Our target is nitrogen regulatory protein P-II from Eubacteriales, a member of a family of signalling proteins that regulate nitrogen metabolism. The site is a helical surface with both charged and hydrophobic side chains, and the binder is a nanobody.

The target sequence: MVLLTVVLNKTECLDEILHAFAENGINGATILDSTGMAHTLSDDEDFRFIASLRQILDPDRESSKTILTVIDEGKIPLVSKIVNDATGGLNNPDTGIMFCTNVTYMEGFEKNNAI

The starting nanobody: DVQLVESGGGVVQPGGSLRLSCVASGYTVSRGVQGWYRQAPGKEREKVAHINLVGEPEYADSAKGRFTISRDESKNTVYLQMNSLRPEDTAAYYCRAWVLRRIQEYWGQGTLVTVSS

All the structures and binding effects we discuss come from computer modelling, with nothing measured at the bench. Numbering runs sequentially along each chain, without an antibody scheme. Every mutation is made in the nanobody and compared with the current lead, the best design so far.

Our first trial is W98R in CDR3, where the tryptophan rests against the target's Ala20 and Glu23. The mutation is predicted to weaken binding, and the complex can no longer be modelled reliably. A flexible, charged arginine probably cannot replace the broad ring, even with a glutamate nearby.

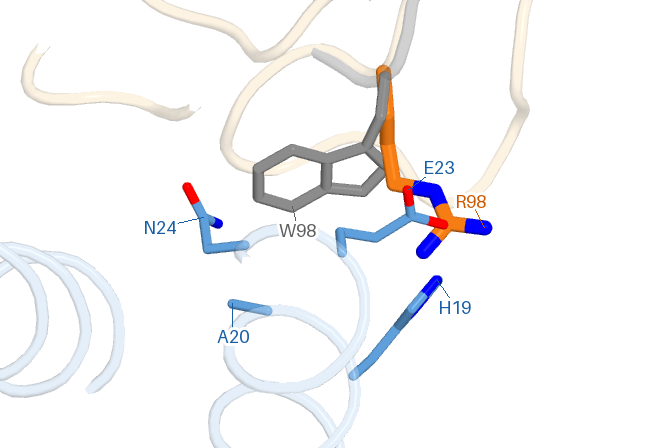
W98R laid onto the earlier pose, with the old side chain gray, the new one orange, and target residues His19, Ala20, Glu23 and Asn24 blue. Only one of the repeated predictions is pictured each time, with dashes for its possible hydrogen bonds; the text goes by what most predictions agree on, which may be fewer bonds.

In CDR2, L53H replaces a leucine that contacts the target's Asn24 and makes a backbone hydrogen bond to it. Predicted affinity decreases, and the nanobody's placement becomes uncertain. A rigid, polar ring may fit poorly here.

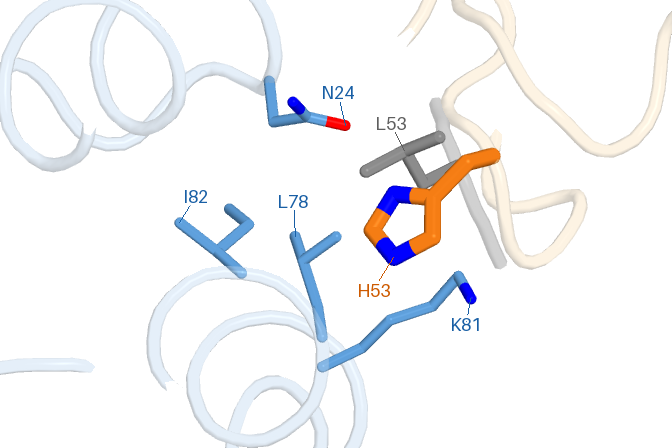
L53H laid onto the earlier pose, with target Asn24, Leu78, Lys81 and Ile82.

R101A removes a CDR3 arginine that forms a salt bridge with the target's Glu16 and a hydrogen bond to the backbone of Asp85. Predicted binding is improved, and this becomes the current lead. Alanine only grazes Glu16, but the nanobody's Leu100 now reaches that residue, and its Ile103 meets both Glu16 and His19. Perhaps the long arginine was keeping its neighbors from settling against the helix.

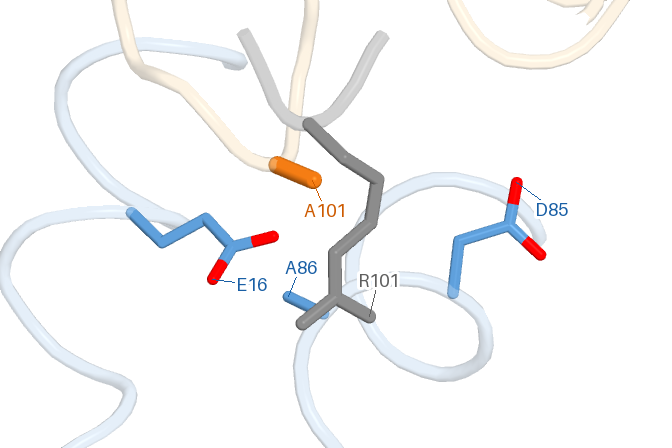
R101A, with target Glu16, Asp85 and Ala86.

Next door, R102T changes an arginine with no lasting target contact. Predicted binding is essentially unchanged, so we keep arginine. Threonine also stays clear of the target, which likely explains the indifference.

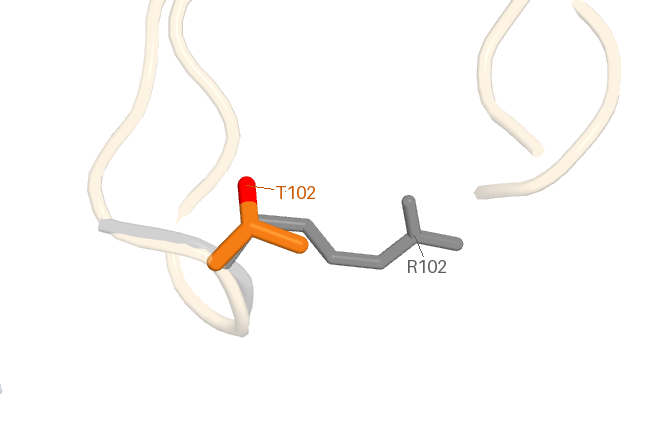
R102T, with no target residue close enough to draw.

A101H puts a ring in place of the alanine that grazes the target's Glu16. Expected affinity stays about level, and alanine remains. Histidine hydrogen-bonds to Glu16 and the Asp85 backbone and touches Ala86, but the nanobody's Leu53, Trp98 and Ile103 lose contact with Ile82, His19 and Glu16, respectively. Gains and losses seem to cancel.

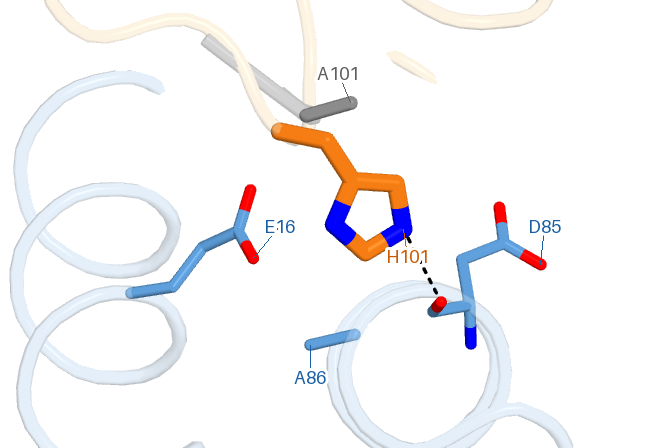
A101H, with target Glu16, Asp85 and Ala86.

L100V shortens the CDR3 leucine lying against the target's Glu16 and Asp85. This is predicted to diminish binding sharply, and no dependable arrangement of the complex emerges. Valine is probably too short to span the two helices.

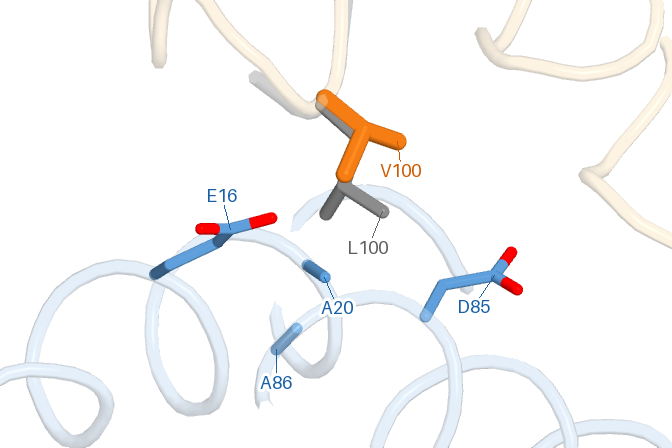
L100V, with target Glu16, Ala20, Asp85 and Ala86.

In the current lead, the nanobody's Leu53 touches the target's Lys81 and Ile82 as well as Asn24. We try L53E. Predicted affinity decreases steeply, leaving the binding mode unresolved. Burying a carboxylate beside Ile82 would likely cost more than the nearby lysine could repay.

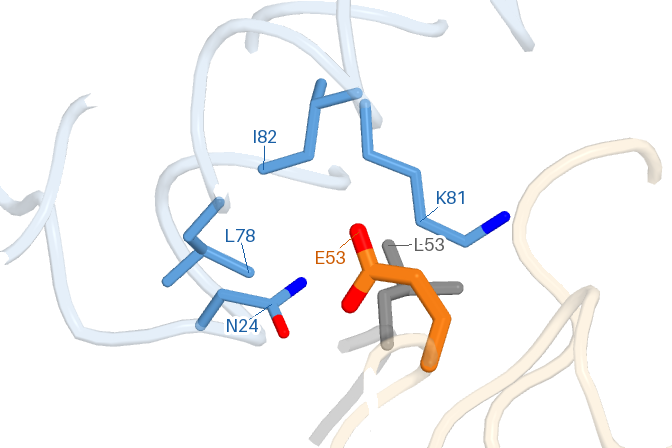
L53E laid onto the earlier pose, with target Asn24, Leu78, Lys81 and Ile82.

R96K exchanges one positive residue for another at the CDR3 salt bridge to the target's Glu23. It is expected to reduce affinity greatly, and the modelled complex becomes unreliable. Charge alone appears insufficient: arginine's reach and its flat, hydrogen-bonding guanidinium group may both matter.

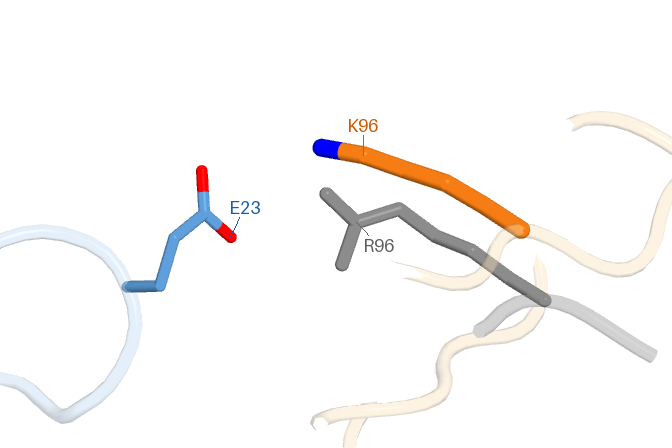
R96K, with target Glu23.

Now take V54K, at a CDR2 valine nestled against the target's Leu78 and Lys81. Predicted binding is much reduced, with no clear placement for the nanobody. The likely trouble is a positive charge on a hydrophobic patch flanked by the target's Lys75 and Lys81.

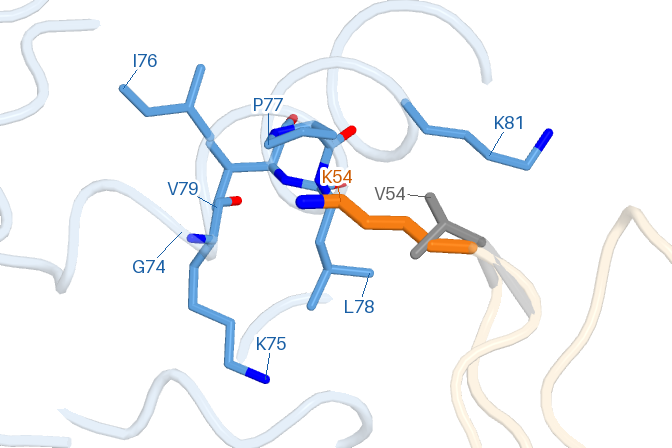
V54K laid onto the earlier pose, with target residues including Lys75, Pro77, Leu78 and Lys81.

In CDR1, R31K replaces an arginine that lies against the target's Asp85, forming a salt bridge and a hydrogen bond to its backbone. Predicted affinity hardly moves, and arginine stays. Lysine keeps the packing and the salt bridge, suggesting that the backbone bond is dispensable.

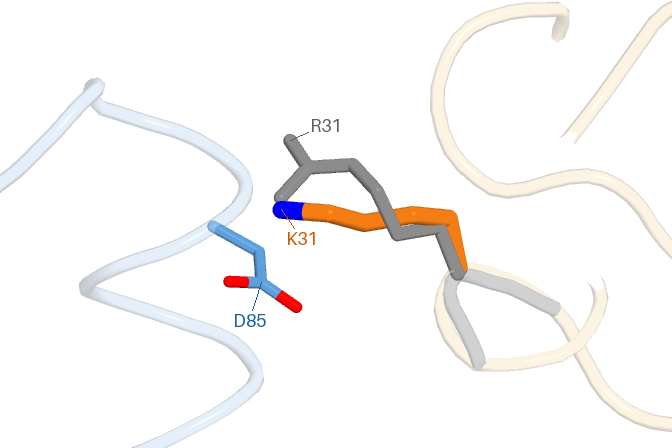
R31K, with target Asp85.

I103V trims a CDR3 isoleucine that touches the target's Asp15, Glu16 and His19. The mutation is predicted to strengthen binding and joins R101A in the current lead. Valine keeps Glu16 and His19 and lets go of Asp15. It may fit more comfortably at this acidic edge, though the contacts alone don't explain the gain.

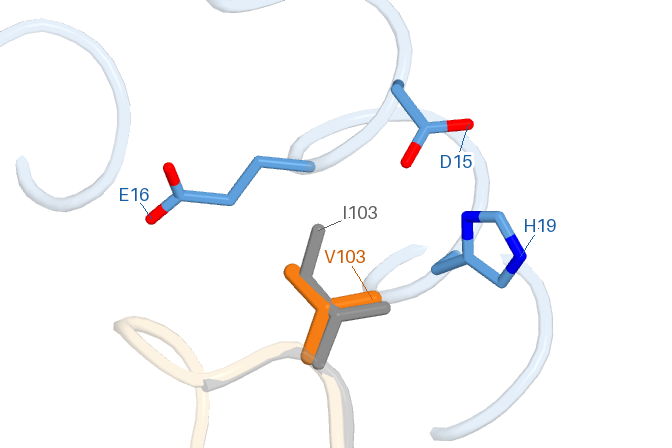
I103V, with target Asp15, Glu16 and His19.

We revisit W98R in this background, where the tryptophan covers the target's His19, Ala20 and Glu23. It is predicted to weaken binding severely, again without a trustworthy model of the complex. That reinforces the idea that this patch needs the ring's broad surface.

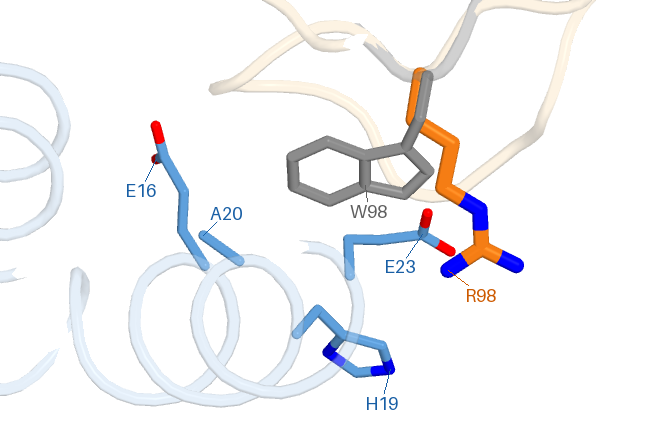
W98R laid onto the earlier pose, with target Glu16, His19, Ala20 and Glu23.

E56V replaces the CDR2 glutamate that forms a salt bridge with the target's Lys75. Predicted binding is reduced. Valine finds no lasting contact, and a purely hydrophobic side chain may be ill suited to this polar spot.

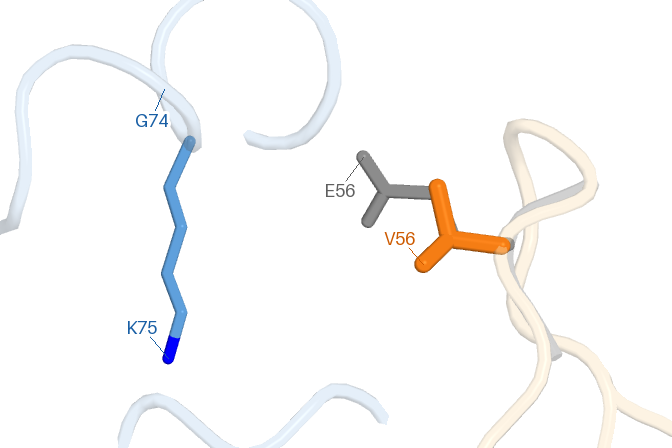
E56V, with target Gly74 and Lys75.

With L53M we return to the leucine against the target's Asn24, Lys81 and Ile82. This is predicted to boost binding substantially, and it enters the current lead. Methionine keeps those contacts and the backbone hydrogen bond while extending to Asp85, and the nanobody's Leu100 gains contact with Ala86. A long, flexible, nonpolar chain plausibly fills the space between the helices better than leucine, without the polarity of histidine or glutamate.

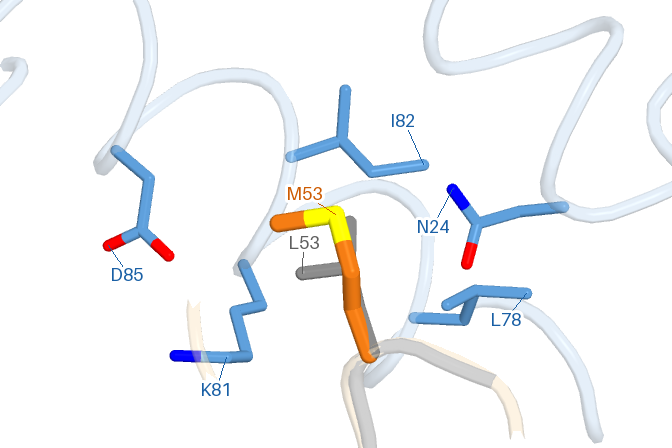
L53M, with target Asn24, Leu78, Lys81, Ile82 and Asp85.

E56T again removes the glutamate paired with the target's Lys75. Predicted binding is about the same, and we retain glutamate. Threonine makes no lasting contact either, so the salt bridge seems optional here. Its hydroxyl may suit the solvent better than valine does, but the lead has also changed between these trials.

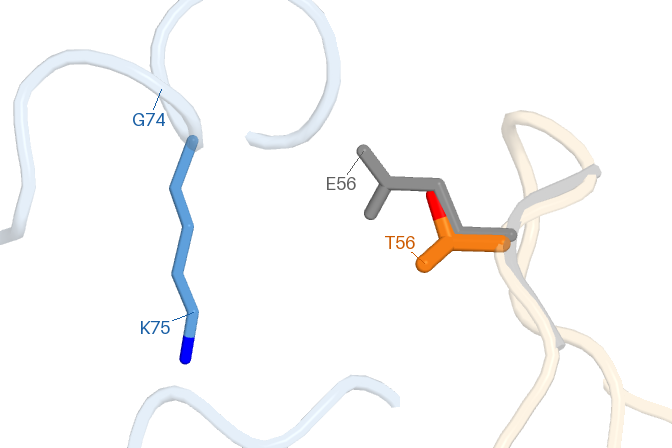
E56T, with target Gly74 and Lys75.

N52F enlarges the CDR2 asparagine that touches the target's Leu78. Predicted affinity decreases dramatically, and the nanobody's position becomes doubtful. There is probably no room for the ring, however hydrophobic its neighbor.

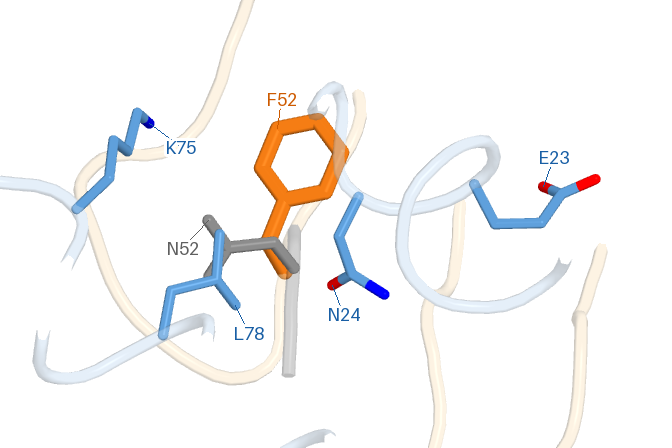
N52F laid onto the earlier pose, with target Glu23, Asn24, Lys75 and Leu78.

N52D gives that same asparagine beside the target's Leu78 a negative charge. Expected affinity is little changed, so asparagine stays. Aspartate preserves the Leu78 contact, although the nanobody's Glu56 loses its bridge to Lys75. Size appears to matter more than charge at position 52.

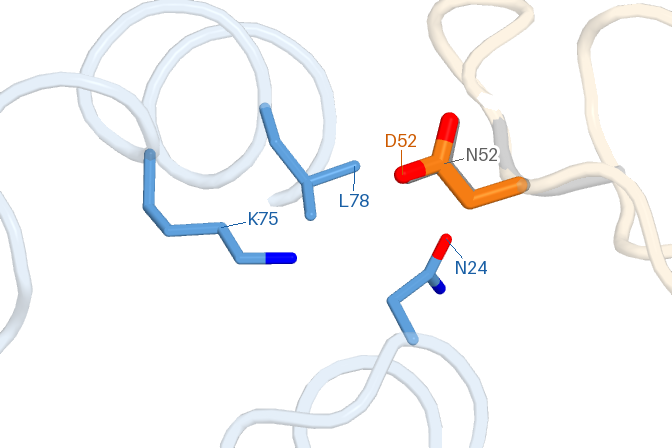
N52D, with target Asn24, Lys75 and Leu78.

W98L offers an aliphatic substitute for the tryptophan over the target's His19, Ala20 and Glu23. It is expected to reduce affinity drastically, and no convincing complex is found. Hydrophobicity alone seems inadequate, since leucine, like arginine, lacks the large aromatic face.

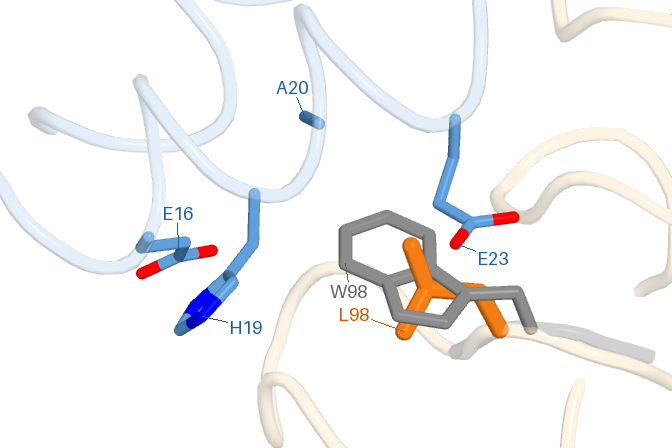
W98L, with target Glu16, His19, Ala20 and Glu23.

V54L lengthens the valine against the target's Leu78 and Lys81. Predicted binding is effectively unchanged, and valine is kept. Leucine adds contact with Pro77, while the nanobody's Glu56 loses its bridge to Lys75. The patch seems to accept either hydrophobic side chain.

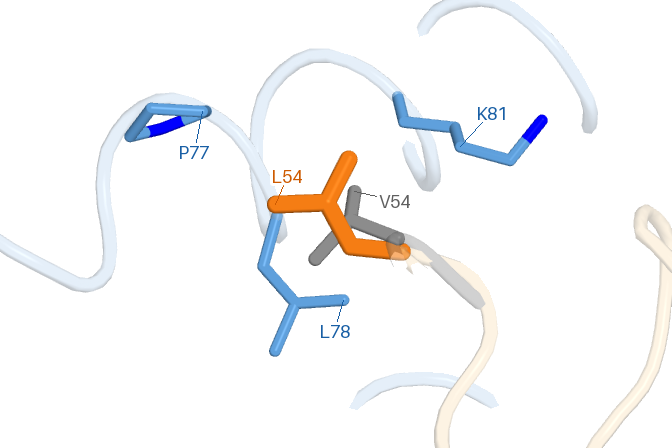
V54L, with target Pro77, Leu78 and Lys81.

The best design overall therefore carries L53M, R101A and I103V. Its interface is modelled with confidence, and its predicted binding is greatly improved over the start.

The final sequence: DVQLVESGGGVVQPGGSLRLSCVASGYTVSRGVQGWYRQAPGKEREKVAHINMVGEPEYADSAKGRFTISRDESKNTVYLQMNSLRPEDTAAYYCRAWVLARVQEYWGQGTLVTVSS

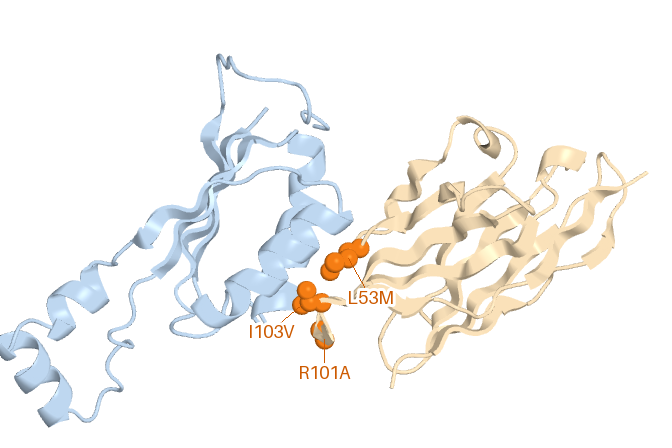
The final complex, with the target pale blue, the nanobody pale orange, and the side chains changed from the start as orange spheres.

So what does this target want? The predictions favor close packing along its two helices. On the nanobody, that means methionine at 53 against Asn24, Lys81, Ile82 and Asp85, tryptophan at 98 over His19, Ala20 and Glu23, and leucine at 100 spanning Glu16, Asp85 and Ala86. Around the target's Leu78, they favor a small residue at 52 and valine or leucine at 54.

Among the charged contacts, they favor arginine specifically at 96, facing the target's Glu23, while either arginine or lysine serves at 31, facing Asp85. Position 56 accepts glutamate or threonine. Near the target's Glu16, they prefer alanine or histidine to arginine at 101, and valine to isoleucine at 103.

The changes to avoid, by these predictions, are histidine or glutamate at 53, lysine at 54 or 96, a bulky ring at 52, valine at 56, loss of the ring at 98, and a shorter side chain at 100.